Substitutions in a minibinder designed against an SDR family NAD(P)-dependent oxidoreductase

Target, an SDR family NAD(P)-dependent oxidoreductase from Pseudomonadota: MDRLAIISGGSRGLGAALCSHYRDAGWQVVAFSRSGRGGGDVALDLGRPEQAARVLAGTLALLAEQSWDEVVAISNAAQLGPVGPLAGKGNAEILASLDVNVAGGIVFMNSVLRAFAAHACDKTLVNISSGAAQRPFHGWSLYCAAKAGLERFVECVALEQASSDHPFRVVNISPGVIDTGMQAEIRGSDDRDFPDRERFVGLKEDGVLQAPAAVAGIIARIVSERPDNGGRYEVADYAR

Starting binder, 75 residues: MDAIEYLAEEFSYHTDEDDTEDFIEDLSIVVDLFLNYGKKESALRMLELMQEEGEYNDEEAEFIEELLEEVKEVN

In silico complex, binder last:
Amino acid sequence: MDRLAIISGGSRGLGAALCSHYRDAGWQVVAFSRSGRGGGDVALDLGRPEQAARVLAGTLALLAEQSWDEVVAISNAAQLGPVGPLAGKGNAEILASLDVNVAGGIVFMNSVLRAFAAHACDKTLVNISSGAAQRPFHGWSLYCAAKAGLERFVECVALEQASSDHPFRVVNISPGVIDTGMQAEIRGSDDRDFPDRERFVGLKEDGVLQAPAAVAGIIARIVSERPDNGGRYEVADYAR
Amino acid sequence: MDAIEYLAEEFSYHTDEDDTEDFIEDLSIVVDLFLNYGKKESALRMLELMQEEGEYNDEEAEFIEELLEEVKEVN
């Protein structure tokens, strides 16, 4: 069986764990990251969105020239910052955040959908979401907006795919709290910028953060179970 | 529409904010990617589709033509 995994944000944390999981399962893995470091990574700078779109289209066109039995694409790249009340942020900083978290995610997912549109194989597109899509946090207005907007975007694309000749299943998966650099960034926030910081410090101290490898395994399991198109899934619901 | 047609379309759209230097850099990256994977014919098809379907300033059009000639000579 020829199986392809395409992962954005693959150089560290959950993305790297996803890459390792699919490689160990015998899949061909193509990962995108800002530096392009790591095995099989392609450099992709979401701060240069037009170049990013062109590089994505080129890379995916090469892959789409092959026949595949299964394609899984995971939009995982995101950044937390800037953290803090919106009134303290400049417009250039705000736009840079939206470029990575909103435009970058949409462009990645659109590029995958377009490149593999004609492939009549088993296809799943995953948006890595967050509890931030479902509830507000003081100091995370941009991050919450991005995650919530992308979940709705996925729901819209899923409706479009339902009438396609060769549809993707397009889903949202919330991975929960993972012991990653983003969690360390949350814990390092200024209390004025993020008053909930002590809650997240407590999660680390209490040993309740999940290992990236365990979360990646559960995400891969959700995908292998052929999730409902347009569905939203929580890794916590699959924990034993 | 296949993925090479999509790729050609991605280069054929310009906004007022596009830069000729960025266009040249991006196209070079993508053509080099194809050649590194031994996909000469796909690169030629992409460049030919771009010439047929897109609108370019003089410098961009000249670069596409020069690049097309260079790709034809790859073994």
């Amino acid at each position: 069986m020829d199986r392809l995994a395409i992962i954005s944000g693959g150089s560290r944390g959950l993305g790297a764990a996803l890459c390792s999981h699919y490689r160990d399962a015998g899949w061909q893995v193509v990962a995108f990251s800002r530096s392009g470091r790591g095995g099989g990574d392609v450099a992709l700078d979401l701060g240069r969105p037009e170049q990013a779109a062109r590089v994505l289209a080129g890379t995916l066109a090469l892959l789409a020239e092959q026949s595949w039995d299964e394609v899984v694409a995971i939009s995982n790249a995101a950044q937390l910052g800037p953290v803090g009340p919106l009134a303290g942020k400049g417009n250039a900083e705000i736009l840079a955040s939206l470029d990575v978290n909103v435009a970058g995610g949409i462009v990645f997912m659109n590029s995958v959908l377009r490149a593999f549109a004609a492939h009549a194989c088993d296809k799943t597109l995953v948006n890595i979401s967050s509890g931030a899509a479902q509830r507000p946090f003081h100091g995370w207005s941009l991050y919450c907006a991005a995650k919530a907007g992308l979940e709705r975007f996925v729901e819209c694309v899923a409706l479009e795919q339902a009438s396609s000749d060769h549809p993707f299943r397009v889903v949202n998966i919330s991975p929960g709290v993972i012991d990653t650099g983003m969690q360390a960034e949350i814990r390092g926030s200024d209390d004025r910028d993020f008053p909930d910081r002590e809650r997240f410090v407590g999660l680390k101290e209490d040993g309740v953060l999940q290992a990236p490898a365990a979360v990646a395994g559960i995400i891969a399991r959700i995908v292998s179970e052929r999730p409902d198109n347009g569905g939203r899934y929580e890794v916590a619901d699959y924990a034993r | 529409m296949d993925a090479i047609e999509y790729l050609a379309e991605e280069f054929s759209y310009h906004t007022d904010e596009d830069d000729t230097e960025d266009f040249i850099e991006d196209l070079s990256i993508v053509v080099d990617l194809f050649l590194n994977y031994g996909k000469k014919e796909s690169a030629l098809r992409m460049l030919e589709l771009m010439q047929e379907e897109g609108e370019y300033n003089d410098e961009e059009a000249e670069f596409i033509e020069e690049l097309l000639e260079e790709v034809k000579e790859v073994n």

All structures and binding outcomes described here were predicted by computation, not measured.

1. Predicted affinity for the Ala3His, Ile4Thr, Glu9Met and Lys39Arg variant went down relative to the starting design, and no reliable complex emerged. Originally, Ala3 in the binder's first helix had rested against target Ala61 and Ala115, Ile4 had grazed the surface, and Glu9 and Lys39 had formed salt bridges with target Arg114 and Glu65. Crowding by histidine or loss of the Glu9 charge may have contributed.

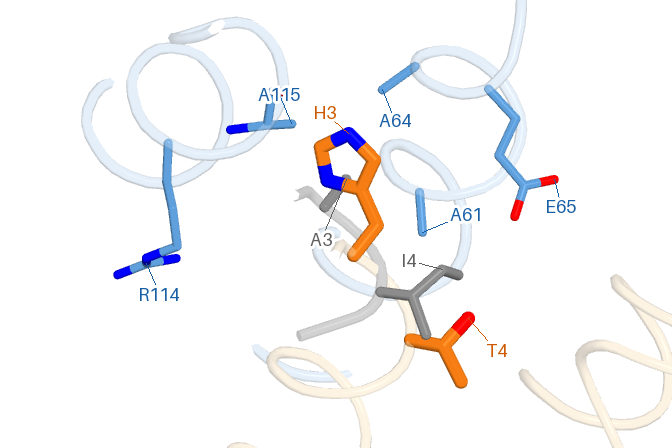
Ala3His and Ile4Thr near target Ala61, Glu65 and Ala115, with old side chains in gray, new ones in orange and target residues in blue. Each close-up shows one of several predicted models, with close polar atoms joined by dashes; the text goes by what most predictions agree on, which may be fewer bonds.

2. Under Leu7His, predicted affinity went down, and the binder could not be placed with confidence. Leu7, in the first helix, had lain against target Ala57 and Gly58. That patch has no polar side chains and probably accommodated a rigid, polar ring poorly.

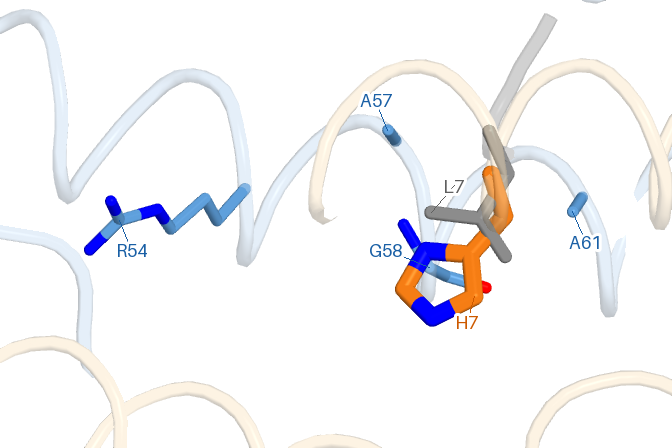
Leu7His beside target Ala57, Gly58 and Ala61.

3. Tyr6Trp, Val30Glu and Phe34Trp left the modelled hold on the target looser, with no dependable binding geometry. Tyr6 had met target Ala57 and Arg114 and hydrogen-bonded to Ser111. In the binder's second helix, Val30 had brushed target Gly58, and Phe34 had covered Gly58 and Leu62. Either larger ring, or a charge near this nonpolar surface, could have been responsible.

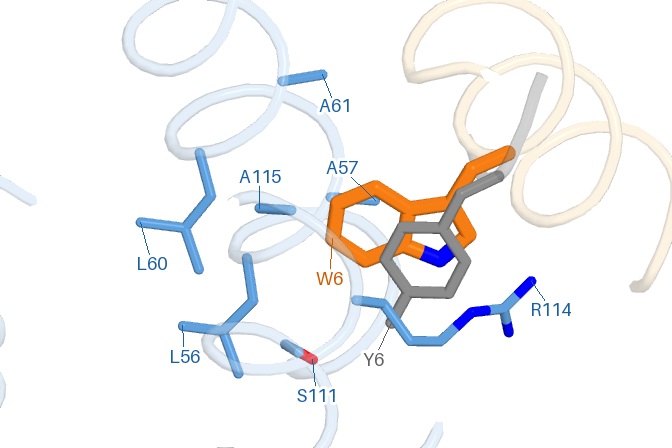
Tyr6Trp near target Ala57, Ser111 and Arg114.

4. The substitution set Phe11Met, Val30Ile and Phe34Glu underperformed the starting design in the prediction, and its placement was uncertain. It removed the aromatic rings that had lain against target Arg54 (Phe11) and Leu62 (Phe34). Glutamate seemed a poor partner for leucine, but its effect was not isolated.

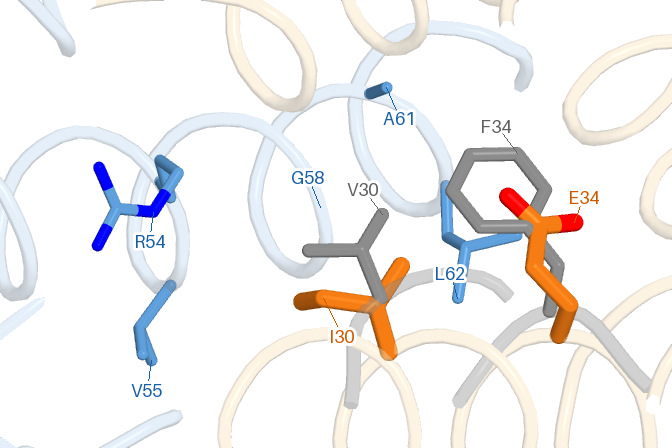
Val30Ile and Phe34Glu facing target Val55, Gly58 and Leu62.

5. According to the structural model, Phe34Tyr increased binding, and the variant became the best design so far. The ring kept its contact with target Leu62 and now hydrogen-bonded to that residue's backbone, suggesting that the hydroxyl added a polar anchor while preserving nonpolar packing. Elsewhere, binder Phe23 settled against target Arg54, and binder Thr15 hydrogen-bonded to target Glu50.

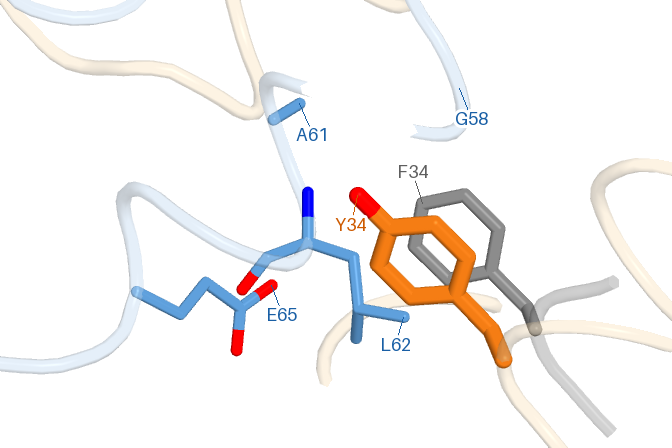
Phe34Tyr beside target Gly58, Leu62 and Glu65.

6. For Ala3Pro, Ile29Phe and Tyr37Ala, the computed call was better, and all three were carried forward. Pro3 retained target Ala61 and added Ala64; proline is compact and often suits the start of a helix. In the second helix, Phe29 lightly touched target Val55 and Thr59, where isoleucine had made no lasting contact, and Ala37 still reached target Leu62. Their separate contributions were unresolved.

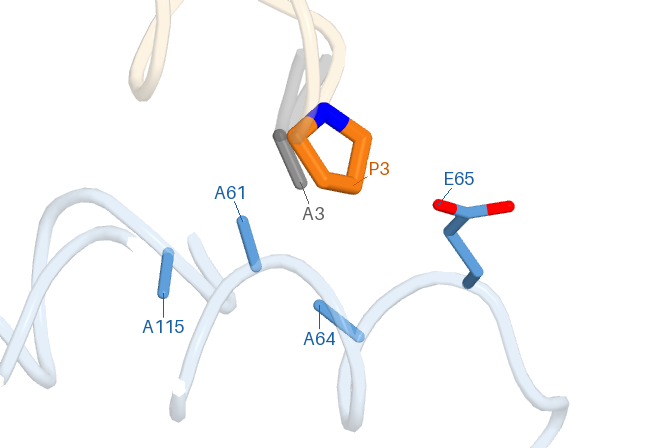
Ala3Pro near target Ala61, Ala64 and Ala115.

7. Predicted affinity for the Asp2Thr, Ile4Leu, Leu7Ala and Lys39Arg variant went up greatly, making it the best design so far. Positions 2 and 4 stayed peripheral. Leu7 had spanned target Ala57, Gly58 and Ala61, whereas Ala7 met only Ala57. In the loop after the second helix, Arg39 leaned on target Leu62 and formed a salt bridge with Glu65, both of which lysine had by then only skimmed. Binder Pro3, Asp26 and Phe29 gained target Ala115, Val55 and Val42, respectively. The smaller residue 7 may have let the helices seat more closely, although no substitution could be credited alone.

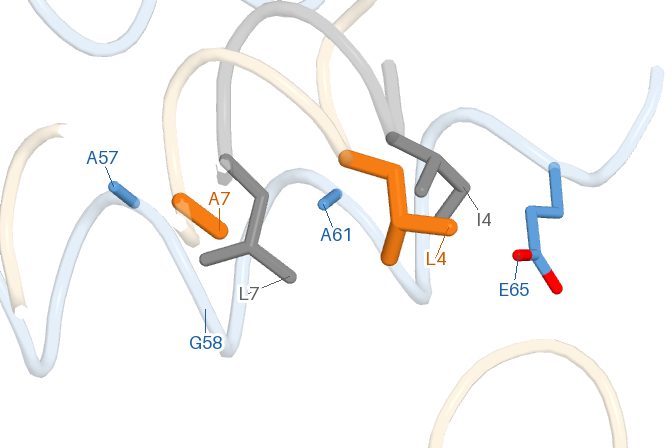
Leu7Ala and Ile4Leu opposite target Ala57, Gly58 and Ala61.

8. Under Phe11Met, Tyr13Phe, Phe23Asn and Leu33Glu, predicted affinity fell sharply below that of the best design so far. Met11 still touched target Arg54, and loop residue 13 lost a marginal contact with target Glu50. Asn23 replaced ring packing against Arg54 with a hydrogen bond, while Glu33 hydrogen-bonded to target Thr59 but gave up Leu62. Binder Glu10 also lost target Ala53, Arg54 and its salt bridge with Arg114. The new hydrogen bonds apparently did not compensate.

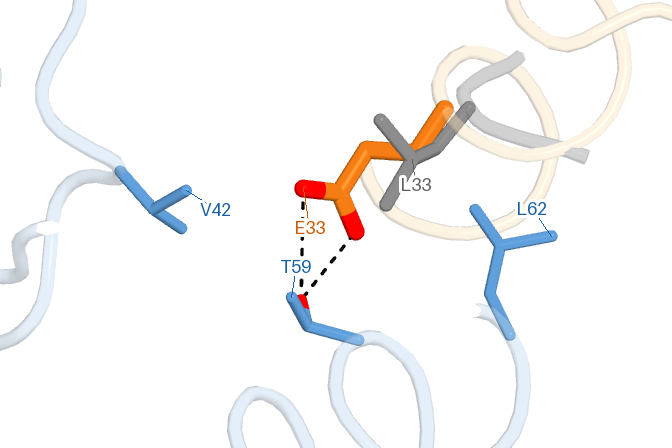
Leu33Glu near target Val42, Thr59 and Leu62.

9. Tyr6Phe, Leu33Tyr, Tyr34Arg and Ala37Met left the predicted hold looser than in the best design so far. Phe6 spread beyond target Arg114 to Ala57, Ser111 and Ala115, and Tyr33 added target Val42. Arg34 kept the hydrogen bond that Tyr34 was now making to the backbone of target Gly58, but no longer lay against that residue. Met37 hardly reached target Leu62, and binder Pro3 and Asp26 lost target Ala115 and Val55. The added bulk may have disturbed a close fit.

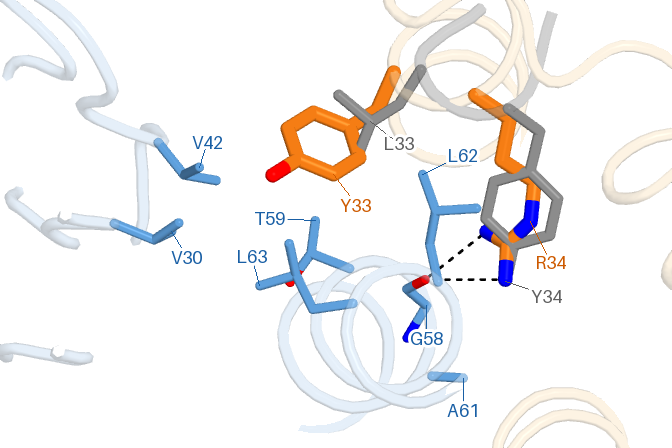
Leu33Tyr and Tyr34Arg around target Gly58, Thr59 and Leu62.

10. The substitution set Glu10Asp, Phe11Glu, Asp18Lys and Val30Thr fell far short of the best design so far in the prediction, and gave no trustworthy complex. Glu10, in the first helix, had stretched along target Ala53, Arg54 and Ala57 and paired with Arg114, a reach that aspartate may have lacked. The set also made the nonpolar partners of target Arg54 (Phe11) and Gly58 (Val30) polar. Loop residue Asp18 had made no stable contact.

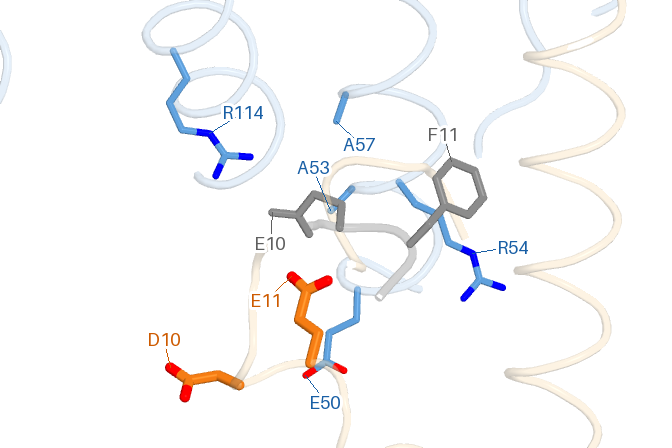
Glu10Asp and Phe11Glu laid onto the earlier design's pose, near target Ala53, Arg54 and Arg114.

11. According to the structural model, Asp19Ile, Asp26Glu and Leu33Gln decreased binding relative to the best design so far. Loop residue 19 lost a faint contact with target Gln51. In the second helix, Glu26 kept the salt bridge with target Arg54, but its packing shifted from Arg54 to Gln51, and binder Phe23 also lost Arg54. Gln33, like glutamate before it, hydrogen-bonded to target Thr59 and relinquished Leu62. Reduced packing at either site could explain the decline.

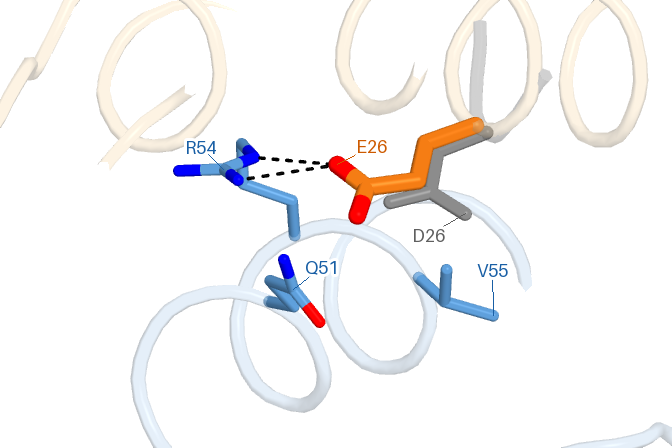
Asp26Glu beside target Gln51, Arg54 and Val55.

12. For His14Asp, the computed call against the best design so far was worse. Neither residue at this loop position engaged the target steadily, so direct contacts did not explain the result. The salt bridge from binder Glu10 to target Arg114 disappeared, hinting at an indirect effect of the added negative charge.

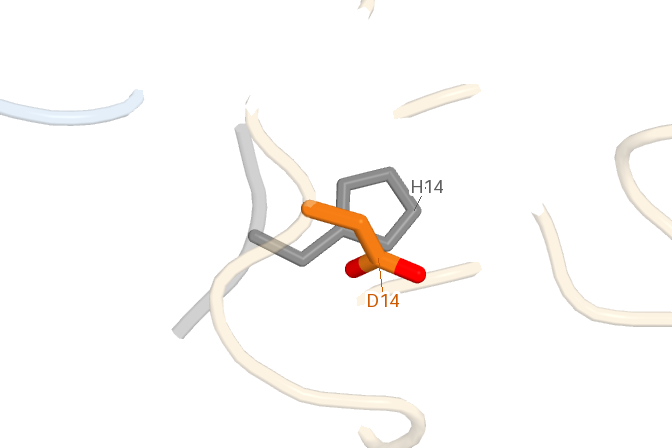
His14Asp, with no target residue close enough to be drawn.

13. Predicted affinity for the Phe23Asp variant dropped far below that of the best design so far, and the binding mode became uncertain. Phe23, in the second helix, had lain against target Arg54. Although aspartate could in principle pair with arginine, this result and the earlier asparagine variant suggested that the ring mattered more, either by covering the arginine or by supporting the binder's fold.

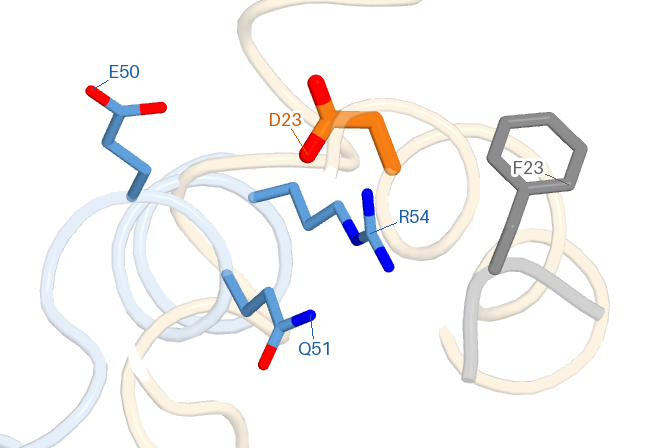
Phe23Asp laid onto the earlier design's pose, near target Glu50, Gln51 and Arg54.

14. Under Asp18Gly, Asp26Glu and Arg39Leu, predicted affinity went down steeply from the best design so far. Residue 18 remained clear of the target. Glu26 kept its salt bridge and hydrogen-bonded to target Gln51, but binder Phe23 again lost target Arg54, possibly because of the longer acid. Leu39 touched target Glu65 without being able to pair with its charge, and lost Leu62. The bridge from binder Glu10 to target Arg114 also vanished.

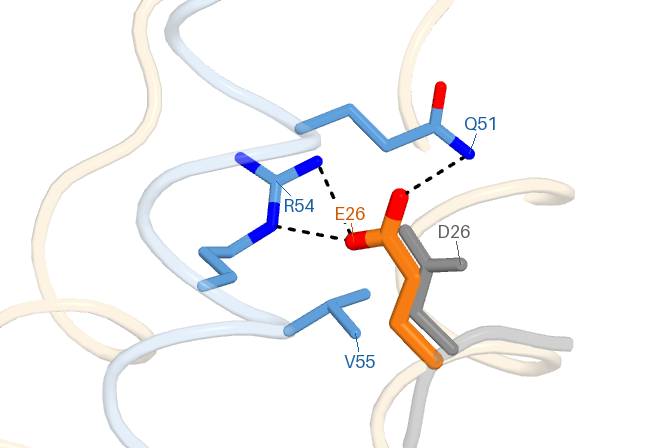
Asp26Glu next to target Gln51, Arg54 and Val55.

15. Val30Ile left the modelled hold about as it was, and the best design so far kept its valine. Isoleucine retained target Gly58 and added Thr59, while the adjacent binder Phe29 lost target Val55, so gains and losses may have cancelled. This tolerance suggested that the other substitutions had caused the decline in step 4.

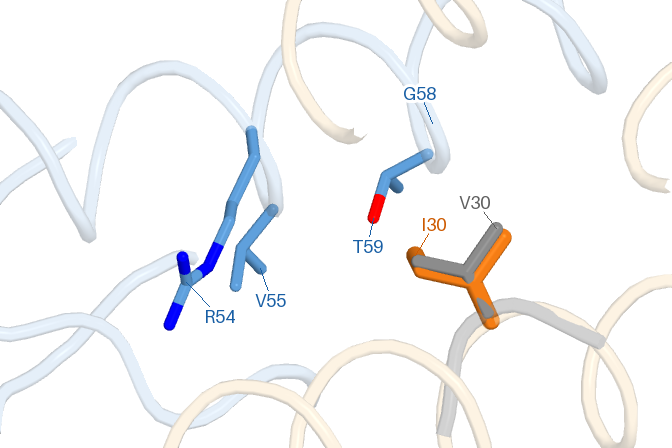
Val30Ile facing target Val55, Gly58 and Thr59.

16. The substitution set Tyr6Phe, Leu33Met and Ala37Leu was predicted to underperform the best design so far. Phe6 again spread over target Ala57, Ser111 and Ala115, while binder Pro3 lost Ala115 and binder Glu10 lost target Ala53 and Arg54. Met33 kept target Thr59 but not Leu62, which Leu37 only grazed. As in step 9, broader contact at position 6 seemed to come at its neighbors' expense.

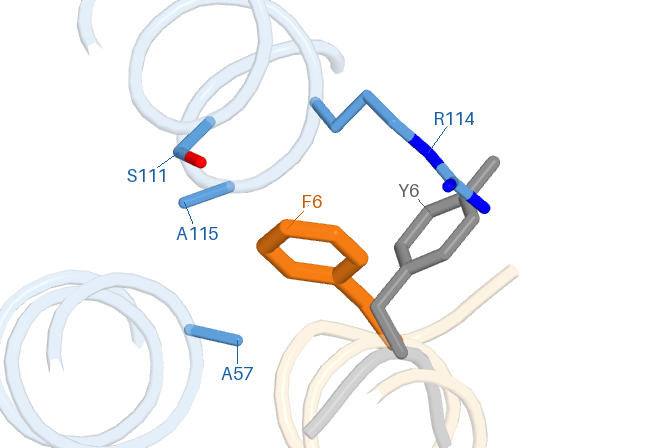
Tyr6Phe among target Ala57, Ser111, Arg114 and Ala115.

17. According to the structural model, Ala7Lys greatly decreased binding compared with the best design so far, leaving no credible docked arrangement. Ala7 had sat directly against target Ala57, where a long, charged side chain probably found too little room and no ready partner.

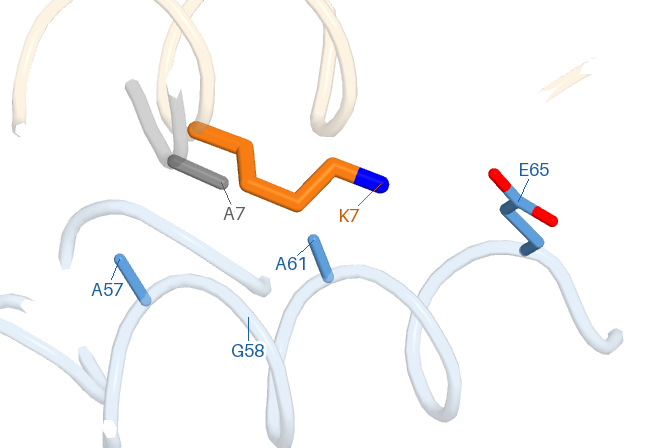
Ala7Lys near target Ala57, Gly58 and Ala61.

18. For Ala7Met, the computed call against the best design so far was much worse. Methionine still met target Ala57, but binder Pro3, Asp26 and Ala37 lost target Ala115, Val55 and Leu62, respectively. Because methionine is nonpolar, size was the likely cause, consistent with the histidine and lysine variants and with the gain that accompanied the replacement of leucine.

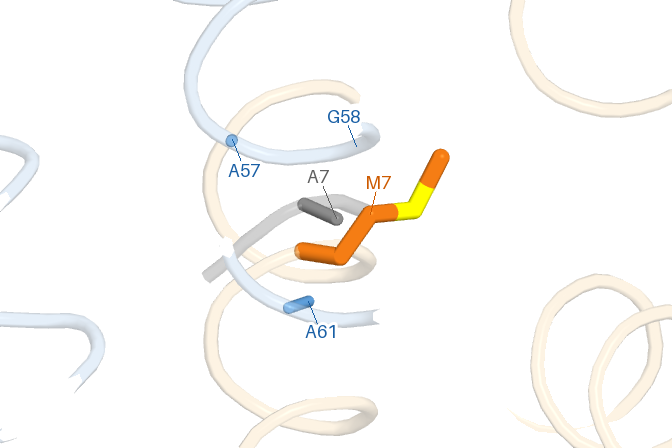
Ala7Met opposite target Ala57, Gly58 and Ala61.

The best design overall came from step 7. It carried Asp2Thr, Ala3Pro, Ile4Leu, Leu7Ala, Ile29Phe, Phe34Tyr, Tyr37Ala and Lys39Arg, had a confidently modelled interface, and was predicted to bind far better than the starting design.

Final binder: MTPLEYAAEEFSYHTDEDDTEDFIEDLSFVVDLYLNAGRKESALRMLELMQEEGEYNDEEAEFIEELLEEVKEVN

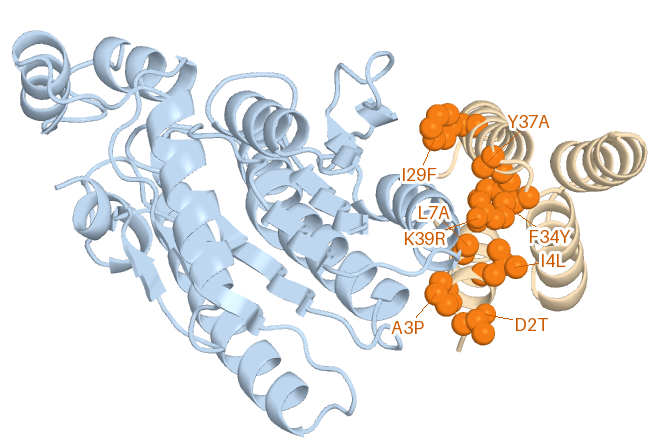
The whole final complex, with the target in pale blue, the binder in pale orange and side chains that differ from the start as orange spheres.

The predictions favored two binder helices seated closely against the target helix bearing Arg54 to Glu65. Single substitutions gave the clearest preferences: a small residue at binder position 7, opposite target Ala57; a phenylalanine ring at 23, against target Arg54; and tyrosine at 34, covering target Gly58 and Leu62 while hydrogen-bonding to the backbone. Valine and isoleucine served about equally at 30.

Combined substitutions suggested, less certainly, compact residues at binder positions 3 and 37, aromatic rings at 6, 11 and 29, and leucine at 33 to cover target Leu62. Complementary charges surrounded this center, with binder Glu10, Asp22, Asp26 and Arg39 paired with target Arg114, Arg48, Arg54 and Glu65, respectively.

The predictions disfavored bulk at position 7 and aspartate at 14 or 23. Sets that made position 33 polar, changed the length of the acid at 10 or 26, or removed the charge at 39 also fared worse. Added contacts generally did not help when existing packing was lost.